Designing a nanobody against a HicB-like antitoxin

The target is a protein from Lactobacillaceae containing a HicB-like antitoxin domain, and the sequence used may cover only one domain.

Target sequence: MKKDMVIYPAIFSQDGDYVFVQVPDLPGGFTQGTDTLDAVTMAEDLIGNLLEDKVNYPKPSEPQNLNLSTGESLVYISVDLAEFRAKYSRTVRKNVTIPEYLNVMAKEQRINVSQVLTEALKAKLSV

Starting nanobody: QLQLQESGPGLVKPSETLSLTCTVSGGSINNSNYLWGWIRQPPGKGLEWIGHITKFGIADYNPSLENRVTISVDTSKNQFSLKLSSVTAADTAVYYCARTNALLGEVDHRGQGTLVTVSS

Computed backbone of the complex, before any changes:
């Protein structure tokens, strides 16, 4: 299966009883977890949610360009966006126009046009 | 005690660039938990969010202004700035710099504000 791997530096810091998370390269890239393991999971979900509908991804920052304060840690987070989309994406309705002769033939052959459209888009987008 | 103070010209001519600086004292701008931003209030109107920036220089702007606005951060001076180009009389307002809690998305500190008048 085709993977779509991204990786981003995340900045973890303790905020009271929570671990605060920022992914600097992603607008709105903020979350928190109850501990380090949960914070990693929340960061993965954050990246997936922010990028699931994108075809172009922001370039990850180089670690030397991130000015960390005392108490901040850099944690790399990777996400397979193809796997994320397959697991969490919702189906939407689209109105499309196709030539009438294709519509007639597809109905006669009992072709699931929504399934055909989905598979064609997956092939075109390499997902 | 954290304080934010706006500075810059109070009068700007139409078509020119409005330029303001916010100086932060009693705390550090080099803090991932916060966003550093600008809001304004035109005379007789409500507050309008202009935009904000992280300590890493990642900015997010009000879509209605994004073609004319730039927010910058300088952590070494503990300052951040606003530039708004091609101003008109509609840009006359009291401008506030603000700190926003990044996770909650709420302003928790605001400067006193500075009136900027756009006039010939």
């Amino acid at each position: 299966m085709k993977k779509d791997m991204v990786i981003y530096p995340a900045i973890f810091s303790q905020d009271g009883d929570y671990v605060f998370v920022q992914v600097p390269d992603l607008p709105g890239g903020f979350t928190q977890g109850t501990d380090t393991l949960d914070a990693v999971t929340m960061a993965e979900d954050l990246i997936g949610n922010l990028l699931e509908d994108k075809v172009n991804y922001p370039k990850p920052s180089e670690p030397q360009n991130l000015n960390l304060s005392t108490g901040e840690s850099l944690v790399y987070i990777s996400v397979d966006l193809a796997e994320f989309r397959a697991k969490y994406s919702r189906t939407v309705r689209k109105n499309v126009t196709i030539p009438e002769y294709l519509n007639v033939m597809a109905k006669e052959q009992r072709i699931n046009v929504s399934q055909v459209l989905t598979e064609a888009l997956k092939a075109k987008l390499s997902v | 005690q954290l304080q934010l103070q706006e500075s810059g010209p109070g009068l700007v001519k139409p078509s020119e660039t409005l330029s303001l600086t916010c100086t932060v004292s009693g705390g550090s701008i080099n803090n991932s938990n916060y966003l550093w931003g600008w809001i304004r209030q035109p005379p007789g109107k409500g507050l309008e969010w202009i935009g904000h920036i992280t300590k890493f220089g990642i900015a997010d702007y009000n879509p209605s202004l994004e073609n004319r606005v730039t927010i910058s951060v300088d952590t070494s001076k503990n300052q951040f700035s606003l530039k708004l180009s091609s101003v008109t009389a509609a840009d006359t307002a009291v401008y506030y710099c603000a700190r926003t809690n990044a996770l909650l998305g709420e302003v928790d500190h605001r400067g006193q504000g500075t009136l900027v008048t756009v006039s010939s």

The site spans target strands bearing Ile11, Asp15, Phe20, Gln22 and Phe30, along with loops bearing Pro24, Pro27, Leu66 and Glu72. Numbering runs sequentially along each chain and follows no antibody scheme. All structures and binding effects here come from computation rather than experiment. Every mutation is made in the nanobody, and each trial is compared with the current lead, initially the starting design.

1. What happens with tyrosine in place of Thr54 and methionine in place of Phe56, both in CDR2? The design ranks far lower, and neither mutation is kept. Thr54 only grazes target Gln22 and Phe30, while Phe56 nestles among target Ile11, Gln22, Pro24 and Leu66. The variant cannot be placed reliably, so crowding at 54 and loss of the ring at 56 are both possible causes.

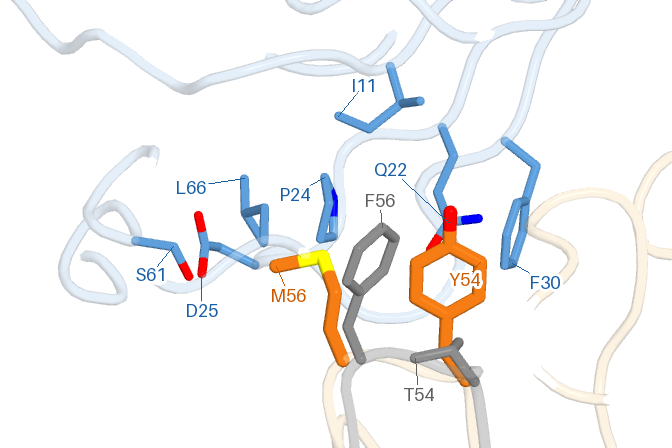
Tyr54 and Met56 are laid onto the earlier pose near target Gln22, Pro24 and Phe30, with old side chains gray, new ones orange and target residues blue. The close-ups each come from a single predicted structure, whose polar contacts are dashed; some don't hold up in repeat predictions, and the text doesn't count them.

2. What about histidine in place of Ser32 in CDR1, with tryptophan in place of Phe56? This pair ranks lower and is dropped. Ser32 hydrogen-bonds to target Glu72 and, through its backbone, to target Gln22. Both replacements are larger and may fit poorly, though the new pose is too uncertain to tell.

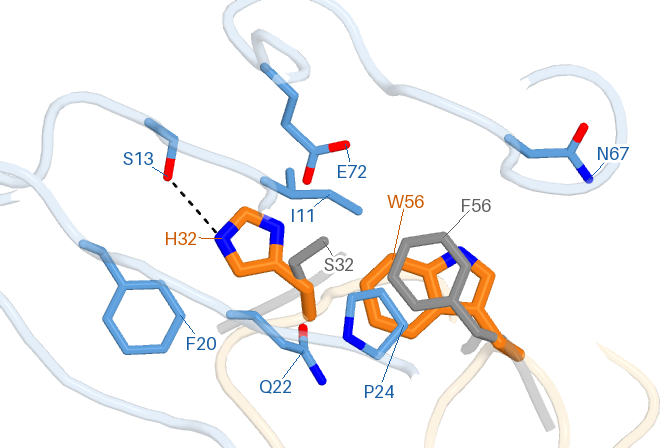
His32 and Trp56 appear with target Ile11, Gln22, Pro24 and Glu72.

3. How does the design fare with isoleucine in place of Asn33 in CDR1 and glutamate in place of Asp60 in CDR2? It ranks far higher and becomes the current lead. Asn33 rests against target Phe20, whereas Ile33 lies against both Phe20 and Asp15. Glu60 just reaches target Pro27 and Gly28, where the shorter aspartate has no steady contact. Binder Ala102 also gains contact with target Phe20, while binder Lys55 loses a hydrogen bond to target Ser69. Better nonpolar cover for the Phe20 ring is a plausible reason, but the two mutations cannot be credited separately.

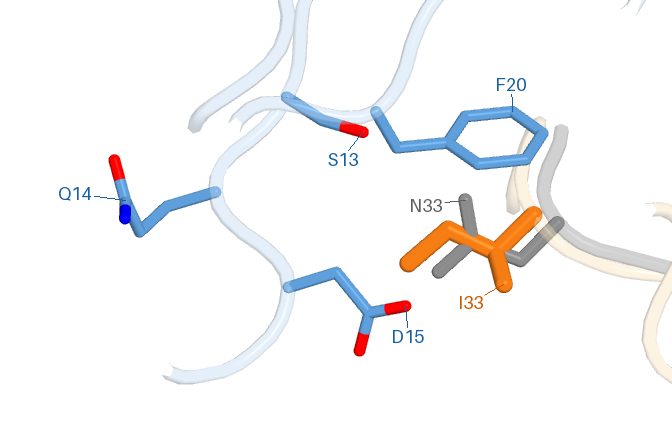
Isoleucine replaces Asn33 beside target Asp15 and Phe20.

4. What does phenylalanine in place of Leu35 in CDR1 do? The variant ranks far lower, so leucine stays. Leu35 leans on target Phe30, and with phenylalanine no dependable pose emerges. Both side chains are hydrophobic, which suggests that the rigid ring has an unsuitable size or shape.

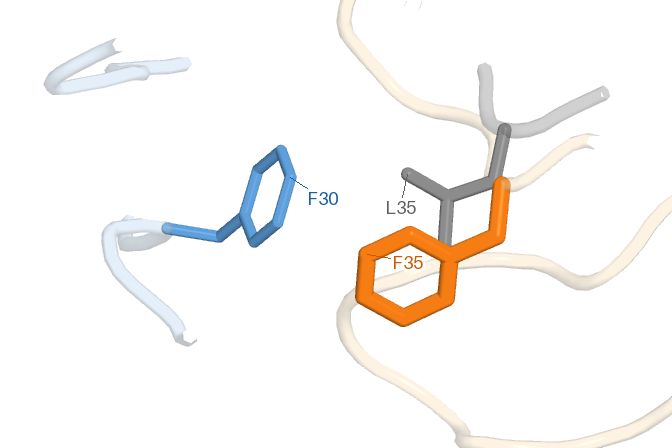
Phenylalanine replaces Leu35 beside target Phe30.

5. What is the effect of methionine in place of Phe56 alone? It ranks far lower and is discarded. In the current lead, the ring contacts target Ile11, Gln22, Pro24, Leu66 and Leu68, while the variant's placement is uncertain. A flexible chain probably fills this largely nonpolar patch less well than a flat ring. This mutation could be enough to account for the first trial.

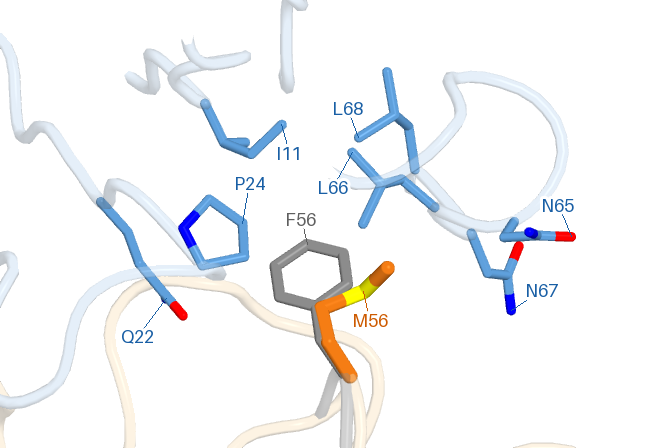
Met56 is laid onto the earlier pose among target Ile11, Gln22, Pro24 and Leu66.

6. What follows from arginine in place of Asn31 in CDR1? The design ranks far lower, leaving the current lead unchanged. Asn31 only brushes target Glu72. Arginine might be expected to pair with that acid, but no reliable complex is predicted, and the contacts do not explain the drop.

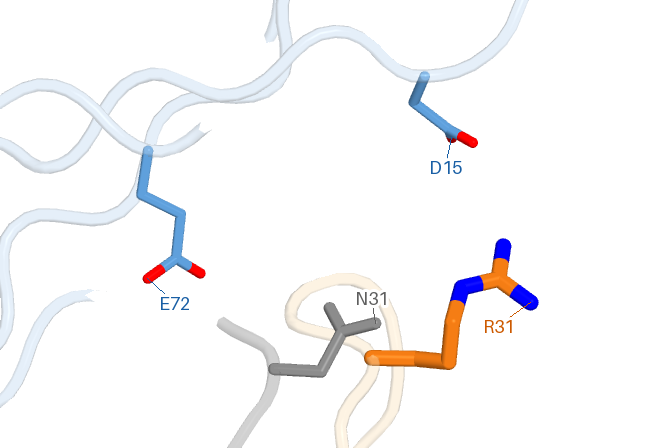
Arginine replaces Asn31, shown with target Asp15 and Glu72.

7. And if arginine in place of Asn31 comes with phenylalanine in place of Ile33? This too ranks far lower and is set aside. Ile33 covers target Asp15 and Phe20, but the variant gives no trustworthy pose for comparison. Since arginine alone causes a large drop, little can be concluded about Phe33.

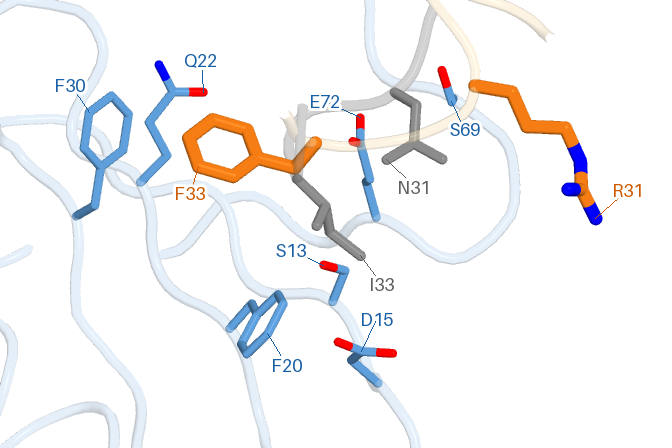
Arg31 and Phe33 appear with target Asp15, Phe20 and Glu72.

8. How about lysine in place of Ile33, with isoleucine in place of Thr100 in CDR3? The result ranks lower, and neither is retained. Lys33 keeps the contacts with target Asp15 and Phe20 and adds a salt bridge to Asp15. However, binder Ser32 loses its backbone bond to target Gln22, and binder Ala102 parts from target Phe20. Position 100 has no steady contact either way. The exposed charge pair may not repay those losses, although an indirect effect of Ile100 is possible.

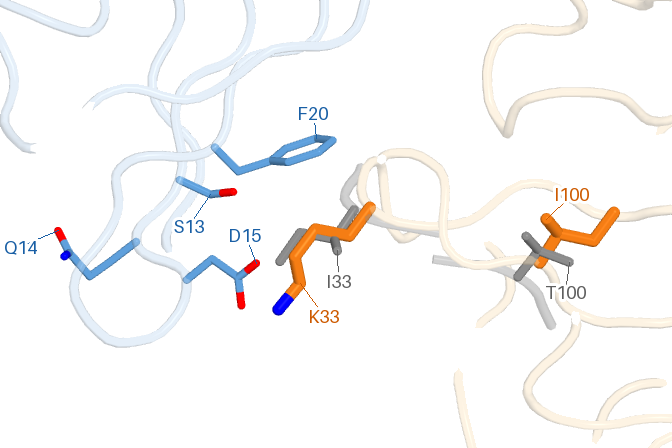
The mutations to Lys33 and Ile100 are shown with target Asp15 and Phe20.

9. What comes of valine in place of Ser32? It ranks higher and is carried forward. Serine's side-chain hydrogen bond to target Glu72 goes, but the backbone bonds to target Gln22 and Glu72 remain. Valine also fits against both residues and against target Ile11 and Phe20. Compact nonpolar packing appears to be worth more here than the hydroxyl.

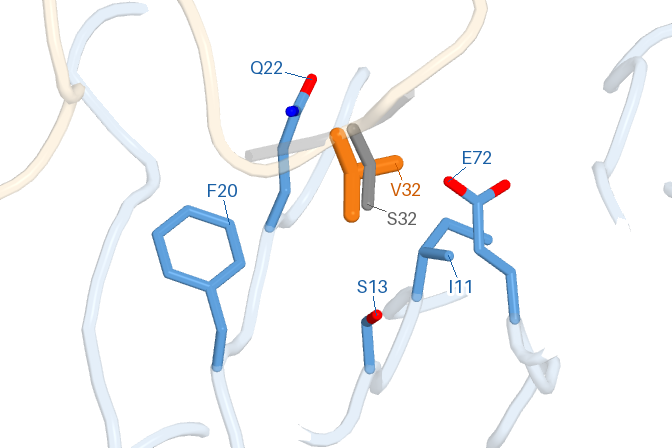
Valine replaces Ser32 among target Ile11, Phe20, Gln22 and Glu72.

10. What happens with serine in place of Val32 and isoleucine in place of Thr54? The pair ranks far lower and is not adopted. Serine gives up valine's nonpolar bulk, and isoleucine enlarges a residue that now sits against target Gln22 and Phe30. The resulting pose is unreliable. Because the same sequence with Thr54 has a defined pose, Ile54 is implicated, perhaps through crowding or loss of the hydroxyl.

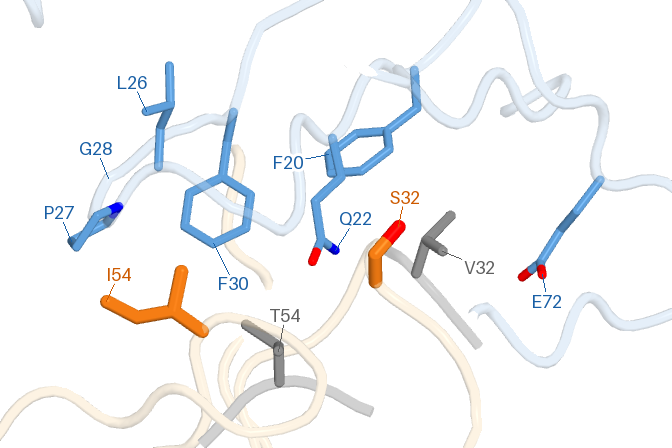
Ser32 and Ile54 are laid onto the earlier pose near target Phe20, Gln22, Phe30 and Glu72.

11. Where does threonine in place of Ile58 in CDR2 leave the design? It ranks higher, making this the current lead. Threonine preserves isoleucine's contact with target Pro27 and adds a hydrogen bond to the backbone of target Pro24. Binder Phe56 and Glu60 gain contacts with target Leu68 and Pro27, respectively. A small polar side chain seems to suit the loop's available backbone.

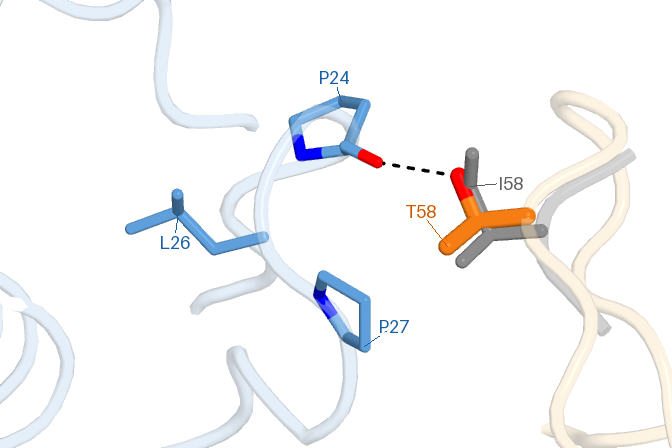
Threonine replaces Ile58 beside target Pro24 and Pro27.

12. What about serine in place of Leu104 in CDR3? The ranking is essentially unchanged, and leucine remains. Neither residue has a steady contact with the target, which probably explains the tolerance.

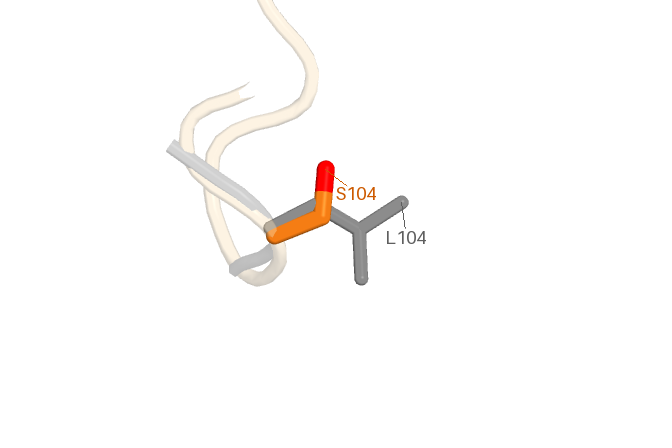
Serine replaces Leu104, with no target residue near enough to draw.

13. How do isoleucine in place of Thr100 and histidine in place of Asn101, both in CDR3, fare? They rank about level with the current lead and are not kept. His101 hydrogen-bonds to target Asp15, where asparagine has no steady partner, and position 100 stays out of contact. An added hydrogen bond thus does not guarantee a higher rank.

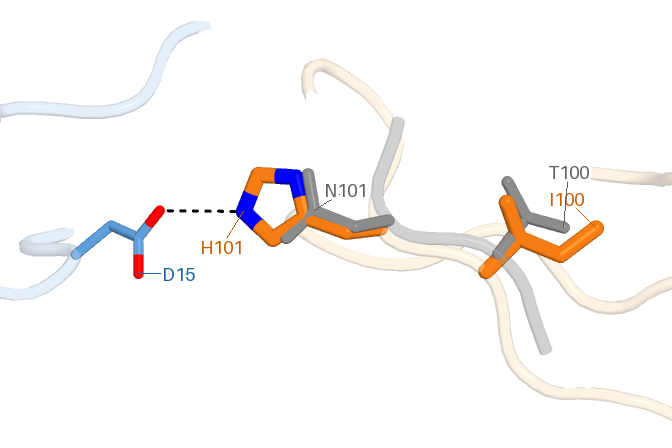
The mutations to Ile100 and His101 are shown with target Asp15.

14. What if histidine in place of Asn101 comes with aspartate in place of Asn31? This combination ranks higher, and both join the current lead. His101 again bonds to target Asp15 and now also lies against target Phe20. Asp31 turns a glancing contact with target Glu72 into a close approach of like charges, normally unfavorable. The histidine's extra packing may outweigh that, but neither mutation is tested alone.

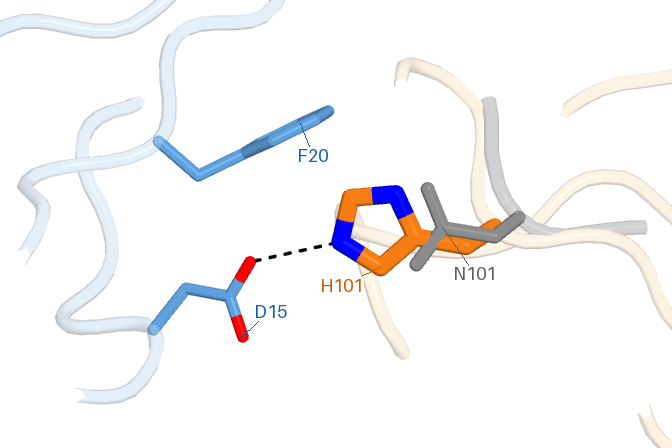
Histidine replaces Asn101 beside target Asp15 and Phe20.

15. What results from tyrosine in place of both Phe56 and CDR3's Ala102? The design ranks far lower, so both are dropped. Tyr56 gains a hydrogen bond to target Glu72 but loses contact with Gln22. Tyr102 keeps alanine's contacts with target Phe20 and Phe30 and bonds to target Gln32. Binder Lys55 and Thr58 gain contacts, yet binder Asn30 loses its backbone bond to target Ser69, and binder Val32 leaves target Ile11. The added bulk may shift CDR1 out of its fit, though either tyrosine could be responsible.

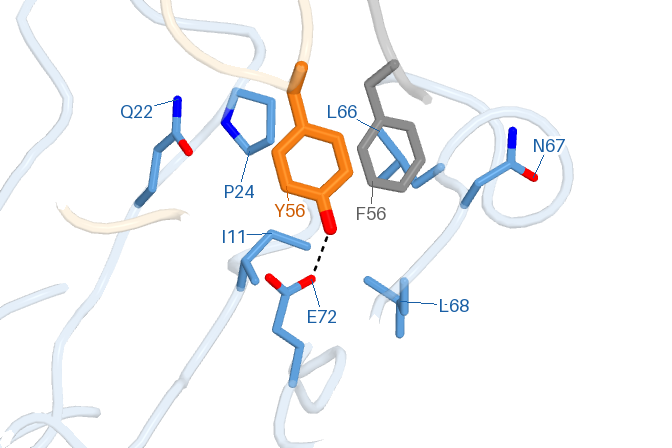
Tyrosine replaces Phe56 among target Ile11, Gln22, Pro24, Leu66 and Glu72.

16. What does leucine in place of both Ile33 and Glu60 do? It ranks far lower, and the current lead stands. Leu33 still meets target Asp15 and Phe20, but binder His101 loses its contact with that ring. Leu60 gives up glutamate's contact with target Pro27 and its hydrogen bond to the Gly28 backbone. Either that lost anchor or the altered branching at 33 could explain the fall.

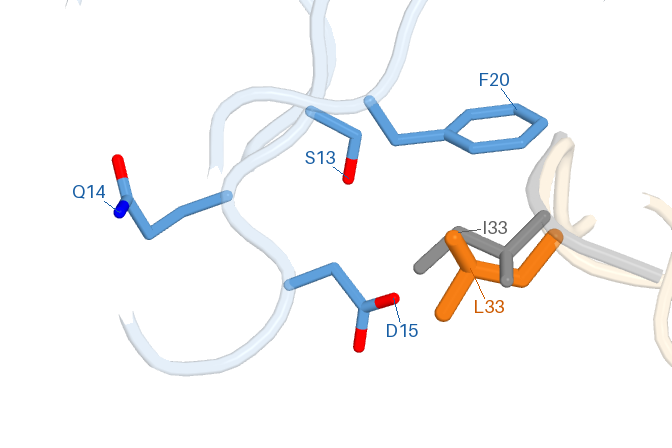
Leucine replaces Ile33 beside target Asp15 and Phe20.

The best design overall comes from trial 14. It carries Asp31, Val32, Ile33, Thr58, Glu60 and His101, ranks far higher than the start, and has a confidently predicted interface.

Final nanobody: QLQLQESGPGLVKPSETLSLTCTVSGGSINDVIYLWGWIRQPPGKGLEWIGHITKFGTAEYNPSLENRVTISVDTSKNQFSLKLSSVTAADTAVYYCARTHALLGEVDHRGQGTLVTVSS

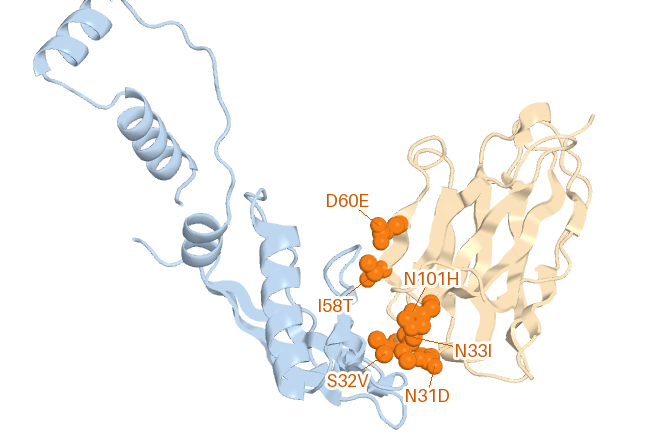
The final complex shows the target in pale blue and the nanobody in pale orange, with side chains that differ from the start as orange spheres.

The predictions favor a binder that covers target Ile11, Phe20 and Phe30 with aliphatic side chains: Val32, Ile33 and Leu35 in CDR1, supported by Ala102 and Leu103 in CDR3. In CDR2, they favor threonine at 54 and phenylalanine at 56, its ring set among target Ile11, Gln22, Pro24 and Leu66. Around this core, the favored design uses polar residues, with Lys55, Thr58 and Glu60 bonding to the target's loop backbones, Lys55 pairing with target Glu72, and His101 meeting target Asp15 and Phe20.

The predictions disfavor arginine at binder position 31, phenylalanine at 35, methionine at 56 and probably isoleucine at 54. Larger rings at 56 also rank lower, though only paired mutations test them. In general, they favor new hydrogen bonds and charge pairs only where the existing packing and CDR1 backbone bonds survive.